# A helical minibinder against a Shewanella dual specificity phosphatase

A surface that mixes acidic, polar and hydrophobic groups asks a binder to cover nonpolar atoms without stranding charges away from water or a partner. This site on a Shewanella dual specificity protein phosphatase family protein poses that problem.

Target sequence: MTALENCFTVDDKLLRCAQPTAAGFQQLQRLGIKHVLNLRNYHSDAKPAQGSGLTLHKLAMDAGDISTTQLRQAVALIDSLDGPVLVHCWHGSDRTGAVVAAYRILKQGWSKQVAIDELLHGGYGFHSIYSNLVDTLERL

Starting binder, 73 residues: MLQVEIDPAEFSPRDARIIRLAVALSNAQHAGGLALARALGRAARNFRRTGYRKIGRFFRRLYREHYRKELAN

In silico complex, binder last:
Amino acid sequence: MTALENCFTVDDKLLRCAQPTAAGFQQLQRLGIKHVLNLRNYHSDAKPAQGSGLTLHKLAMDAGDISTTQLRQAVALIDSLDGPVLVHCWHGSDRTGAVVAAYRILKQGWSKQVAIDELLHGGYGFHSIYSNLVDTLERL
Amino acid sequence: MLQVEIDPAEFSPRDARIIRLAVALSNAQHAGGLALARALGRAARNFRRTGYRKIGRFFRRLYREHYRKELAN
């Protein structure tokens, strides 16, 4: 397992990836990332990120039951933070992809259709069982 | 490790920050070789698809240069 998997630059404020390893958090620090937003329910970054100097945030989300309120909260948090943010879940595909799509819509002015296309077909590993995310993004 | 020169006459400060971050990410994910070349190609495709066509072309050039260097070894 590499230290940072399924990891991509969204813009100058936001990176997205799968769950970083401890070495991955050290690499994020060296990249100049200041904040980590963890979307996982039952996993804490505190231990693996020990000594990295990163500021850790958590907004736990269930990929099968994400609300528009949760997506707006995630985007507002990302926007409020001073310095670049890494957002992740387990695979970096579904919950992470939904937050990135919301960020594209709310902050970058993308149409819902283009943002949803990036979620589904952008090569980030979207799982089709989470089609609820499309419905949520269309109501955003 | 891939080092890049970014011409300030061709890229805005914002676009240069994006390029530097994406290069650093590619280096962090891969030590070199074909894996790094594939990461540069993925970056080029992703930037092209997300409306950063000039940045996408920059990464395609890096991909080709890195791949050529690997073939010479």
């Amino acid at each position: 397992m590499t230290a940072l998997e399924n990891c991509f630059t969204v813009d100058d404020k936001l990176l997205r990836c799968a769950q970083p390893t401890a070495a991955g958090f050290q690499q994020l620090q060296r990249l100049g990332i200041k904040h980590v937003l963890n979307l996982r329910n039952y996993h804490s970054d505190a231990k693996p990120a020990q000594g990295s100097g990163l500021t850790l945030h958590k907004l736990a989300m269930d990929a099968g039951d994400i609300s528009t309120t949760q997506l707006r909260q995630a985007v507002a948090l990302i926007d409020s933070l001073d310095g670049p943010v890494l957002v992740h879940c387990w695979h970096g595909s579904d919950r992470t992809g939904a937050v990135v799509a919301a960020y594209r819509i709310l902050k970058q002015g993308w149409s819902k259709q283009v943002a949803i296309d990036e979620l589904l077909h952008g090569g980030y590993g979207f799982h089709s069982i989470y089609s609820n995310l499309v419905d949520t993004l269309e109501r955003l | 490790m891939l080092q890049v020169e970014i011409d300030p006459a061709e890229f805005s400060p914002r676009d240069a920050r994006i390029i530097r971050l994406a290069v650093a990410l590619s280096n962090a994910q891969h030590a070199g070789g074909l894996a790094l070349a594939r990461a540069l190609g993925r970056a080029a495709r992703n930037f092209r698809r997300t409306g950063y066509r000039k940045i996408g072309r920059f990464f395609r050039r890096l991909y080709r240069e890195h791949y050529r260097k690997e073939l010479a070894n």

Both the structures and the binding outcomes described here are computed, not measured.

Initially, binder helix 1 forms salt bridges from R14 and R17 to target D12, lays I18, L21 and L25 along the target's C7–L15 stretch, and hydrogen-bonds through Q29 to the target L4 backbone. Helix 2 contributes N46, F47, R49 and T50. All replacements are in the binder, and each variant is built from and compared with the best design so far.

## The contact faces of helices 1 and 2

The variant with A24->W and F47->N has lower predicted affinity than the start. Originally, A24 grazes target L31 and F47 rests on target T9. The variant cannot be placed reliably, so crowding by tryptophan and loss of aromatic packing are only possible explanations.

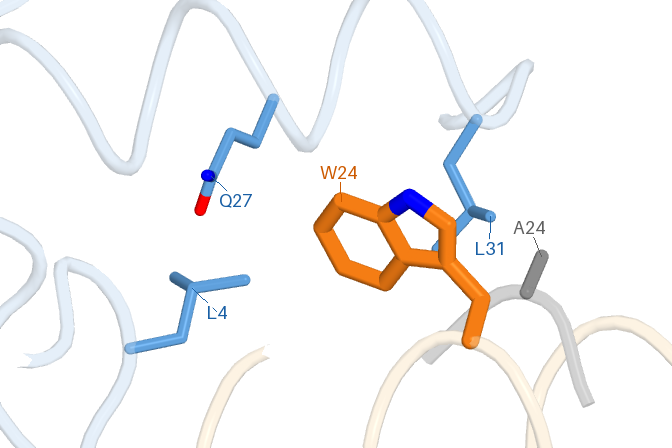
A24->W near target L4, Q27 and L31, with the old side chain gray, the new one orange and target residues blue. These views use one predicted model apiece and draw its polar contacts as dashes; some don't hold up in repeat predictions, and the text doesn't count them.

Pairing L25->F with Q29->L lowers predicted affinity. L25 originally lies against target C7 and F8, and Q29 bonds to the target L4 backbone. The new arrangement is uncertain, but phenylalanine may fit poorly, and a leucine side chain cannot hydrogen-bond.

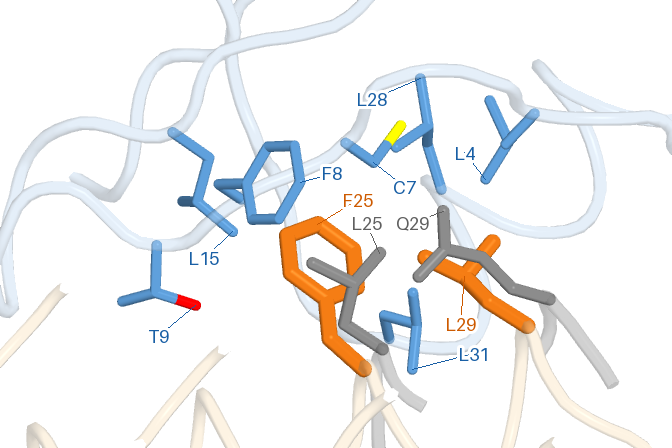
L25->F and Q29->L near target L4, C7, F8 and L15.

With R14->W, A24->Y and A28->H, predicted affinity is lower. Tryptophan removes a charge that pairs with target D12, while rings replace alanines that just reach target L31 and Q27. No dependable pose emerges to distinguish lost charge from added bulk.

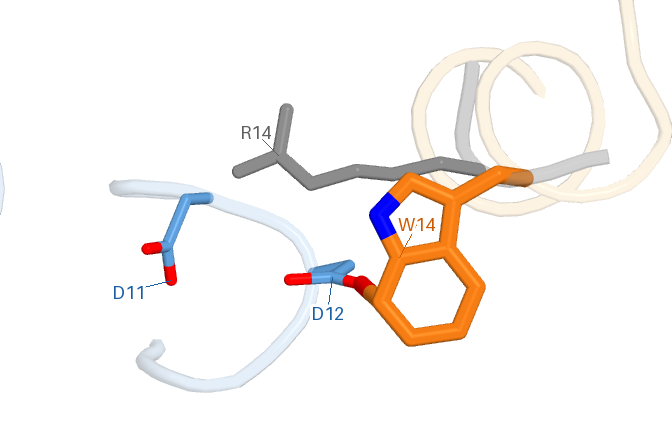
R14->W beside target D11 and D12.

R14->H with F47->L gives lower predicted affinity. Histidine, short and mostly neutral, is probably a poor substitute for arginine at target D12, and leucine offers target T9 less surface than phenylalanine. The variant's own contacts are unresolved.

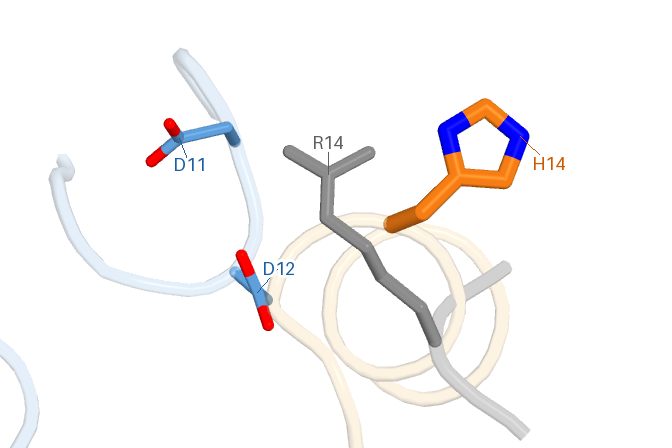
R14->H near target D11 and D12, with the variant overlaid on the earlier pose.

For R17->H and Q29->Y, predicted affinity is lower, so the start remains the best design so far. These replacements alter the other salt-bridge partner of target D12 and the glutamine bonded to target L4. Either could matter, as the binder has no well-defined placement.

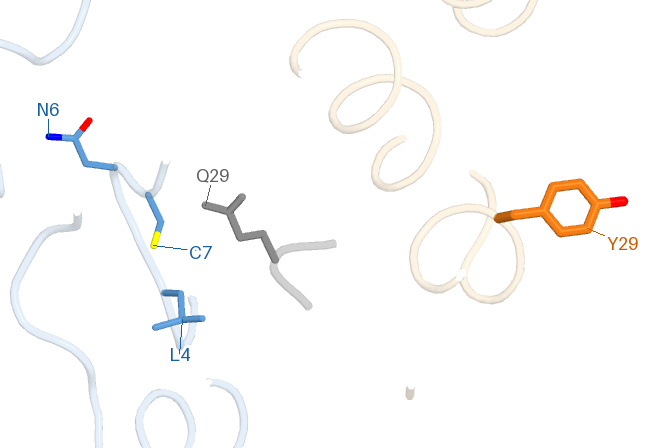
Q29->Y near target L4, N6 and C7, superimposed on the earlier pose.

## Positions outside the contact face

Combining G41->A in helix 2 with Y67->R in helix 3 gives higher predicted affinity, and both are carried forward. Neither position touches the target consistently, before or after, so contacts do not explain the gain. Alanine favors helices more than glycine and might steady helix 2, but its effect is not isolated.

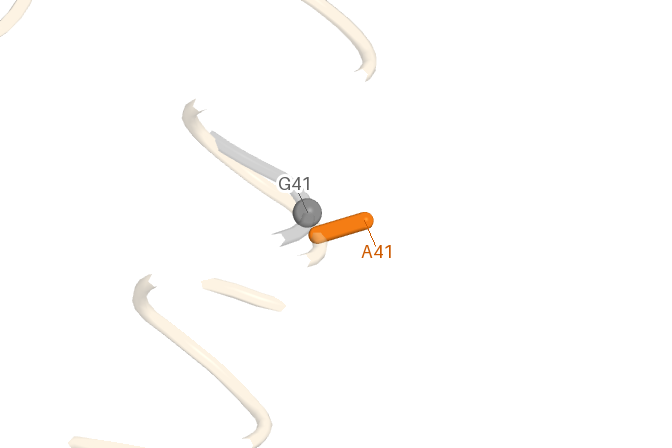
G41->A, with no target residue close enough to draw.

Q3->E in a loop and R53->P in helix 3 leave predicted affinity about the same, and neither is kept. Both positions lack steady target contacts in either form. Binder L25 gains packing against target L15, without evident net benefit.

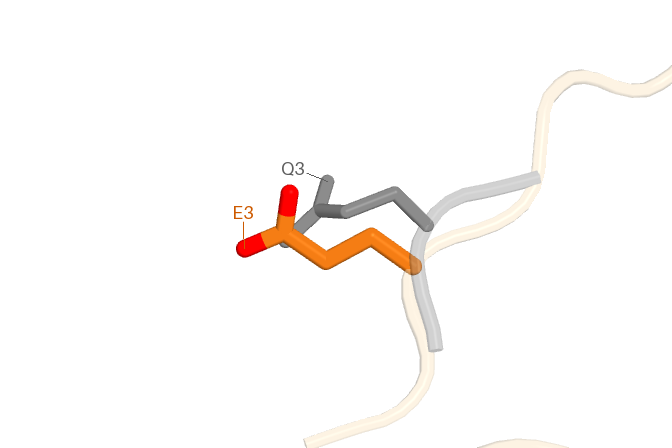
Q3->E, with no target residue in drawing range.

## The target's strands and acidic loop

Introducing L21->I and F47->Q makes predicted affinity far lower. Both original side chains cover target T9, and L21 also reaches target L15. Branching nearer the backbone at 21 and a polar amide at 47 may disrupt this shared packing, though no reliable structure shows it.

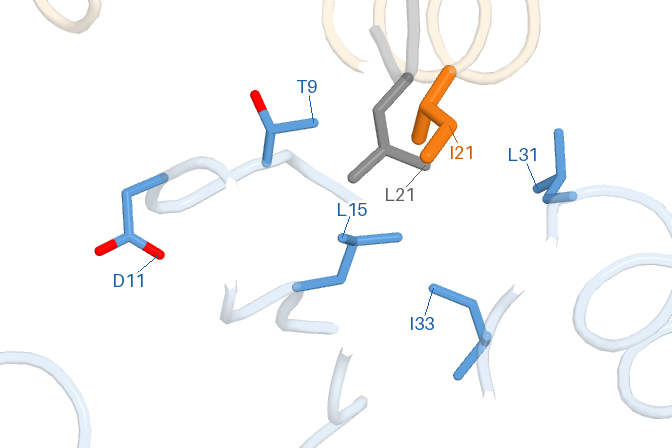
L21->I among target T9, D11, L15, L31 and I33.

The variant carrying R17->V and N46->E has far lower predicted affinity. Valine cannot keep the salt bridge to target D12, and glutamate puts a negative charge where asparagine lightly contacts target F8, G122 and Y124. Both are plausible costs, but the bound geometry is undetermined.

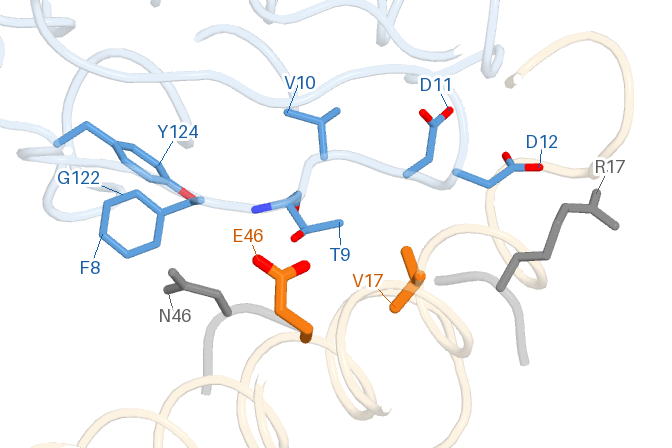
N46->E and R17->V with target F8, D12, G122 and Y124, overlaid on the earlier pose.

## Helix 1 and the surrounding scaffold

With D7->S in a loop, S26->A in helix 1 and L36->M in helix 2, predicted affinity is far higher, and all three are retained. None of these positions contacts the target steadily in either design, and binder L21 even loses its packing against target L15. Contacts leave the gain unexplained; an effect on the binder's own fold is possible.

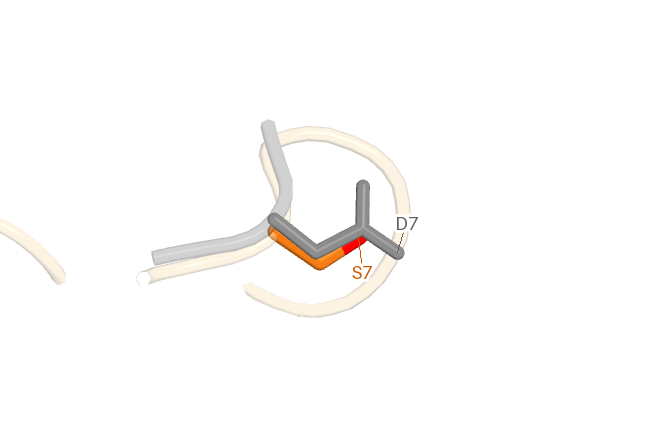
D7->S, with no target residue near enough to show.

Together, R14->P, A22->V and L25->Y yield far lower predicted affinity. Beforehand, R14 pairs with both target D11 and D12, A22 brushes target T9, and L25 sits against target C7. Proline removes the charge and constrains the backbone, while the other replacements add bulk. Any of these might explain why the variant finds no convincing pose.

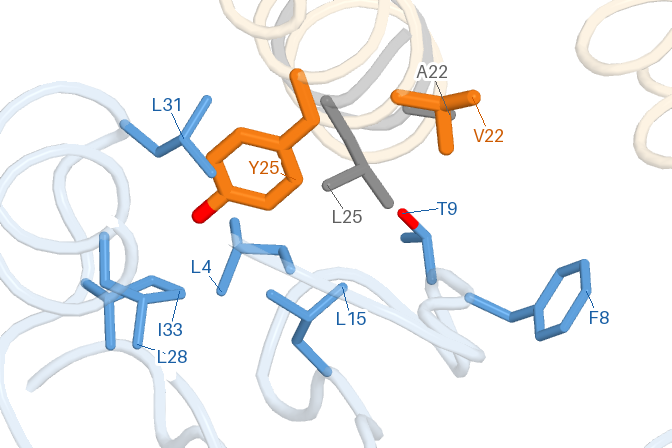
L25->Y and A22->V near target L4, F8, T9 and L15, superimposed on the earlier pose.

## Helix 2 and its neighbors

A22->S with R49->K lowers predicted affinity. Serine gains a hydrogen bond to target T9, but lysine only skims target D117, where arginine forms a salt bridge and also bonds to the target H121 backbone. Binder L25 and Q29 gain packing, yet A28 and Q29 lose hydrogen bonds to target Q27 and L4, and N46 loses packing against target F8. Arginine's broad guanidinium group may serve two partners better than lysine's amine.

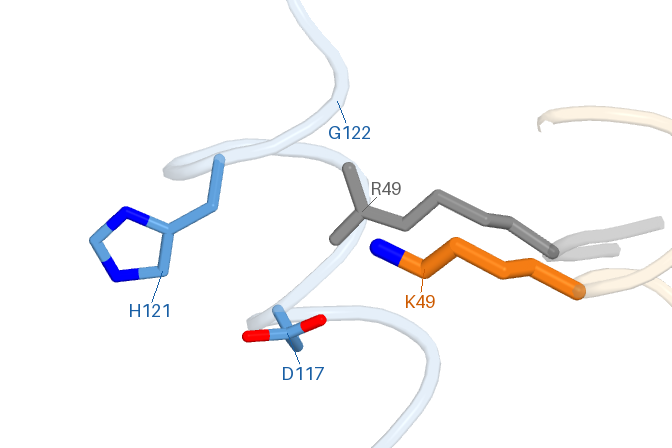
R49->K beside target D117, H121 and G122.

After the reversion M36->L and the loop replacement Y52->R, predicted affinity is essentially unchanged, and neither is adopted. Position 36 still lacks steady contacts. Y52 grazes target V10, D11, R104 and Q108, whereas arginine grazes only D11 and Q108. A new bond from binder R42 to the target G122 backbone may offset the lost packing of N46 and T50 against target F8 and R104.

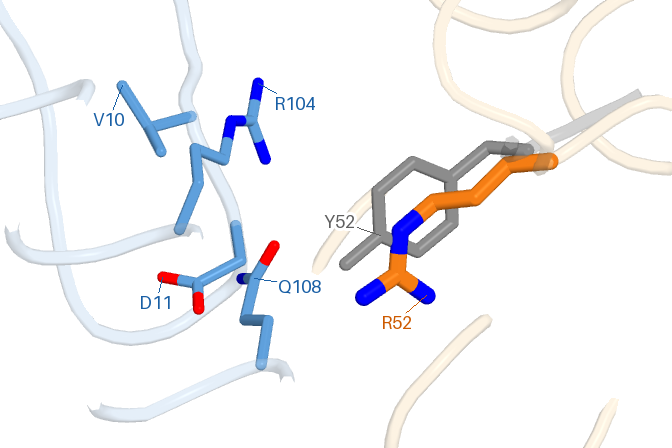
Y52->R near target V10, D11, R104 and Q108.

The combination of N46->I and T50->M has lower predicted affinity. Isoleucine keeps contact with target F8 but forfeits asparagine's hydrogen bond to target Y124. Methionine retains threonine's packing with target W110 but not R104, and binder R14 loses packing against target D12. Compact polar residues seem to suit this patch, though the two effects are not separated.

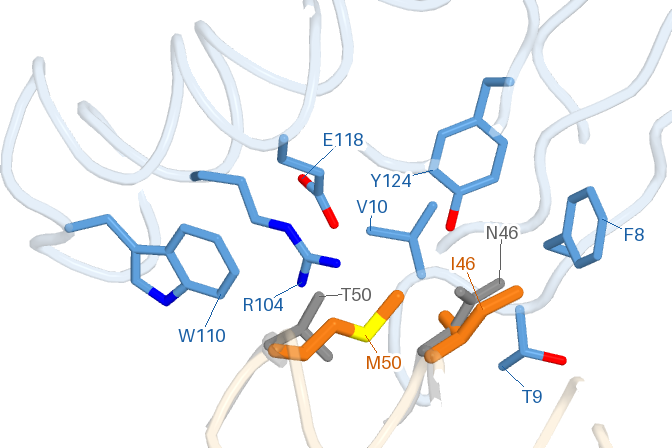
T50->M and N46->I among target F8, R104, W110 and Y124.

A37->S in helix 2 and K69->R in helix 3 bring higher predicted affinity, and both are kept. Neither position has a persistent target contact before or after. However, binder L21 regains target L15, A24 packs against target L31, and Q29 moves its hydrogen bond from the backbone of target L4 to that of C7. This suggests an indirect improvement in how helix 1 sits.

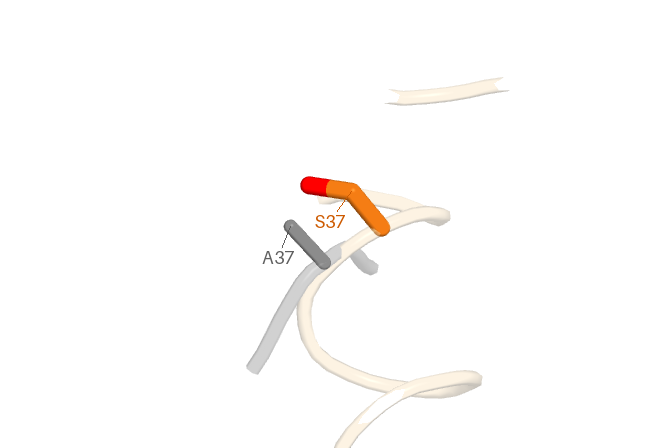
A37->S, with no target residue close enough to appear.

## The middle of helix 1

With R17->V, L21->N and A22->I, predicted affinity is far lower. The variant removes a salt-bridge partner of target D12, makes polar the side chain covering target T9, D12 and L15, and enlarges the alanine beside T9. Its placement is unreliable, and no single replacement can be blamed.

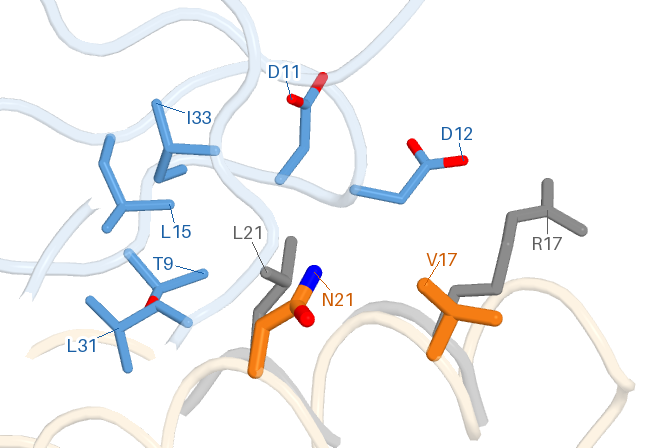
L21->N and R17->V near target T9, D11, D12 and L15, overlaid on the earlier pose.

## The whole interface

The best design overall carries D7->S, S26->A, L36->M, A37->S, G41->A, Y67->R and K69->R. Its predicted affinity is far higher than that of the start, and its interface is modelled with confidence.

Final sequence: MLQVEISPAEFSPRDARIIRLAVALANAQHAGGLAMSRALARAARNFRRTGYRKIGRFFRRLYREHRRRELAN

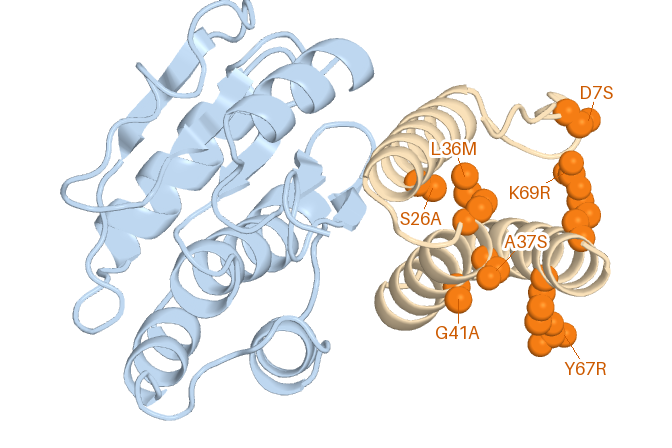
The final complex, with the target pale blue, the binder pale orange and side chains that differ from the start as orange spheres.

The predictions favor arginines at binder positions 14 and 17 facing the target's acidic D11–D12 pair. They favor hydrophobic I18, L21, L25 and F47 along the target's C7–L15 stretch, with small alanines at 22, 24 and 28. Around this core, binder Q29 bonds to the target C7 backbone, N46 to target Y124 and the T9 backbone, and R49 to the target H121 backbone, while compact T50 fits against target R104 and W110.

Variants that remove these arginines, enlarge these alanines, alter the hydrophobic core or sacrifice these hydrogen-bonding side chains have lower predicted affinity, although grouped replacements leave individual contributions uncertain. Every gain comes from positions without steady target contact. For this target, the predictions favor preserving the contact face and refining the scaffold behind it.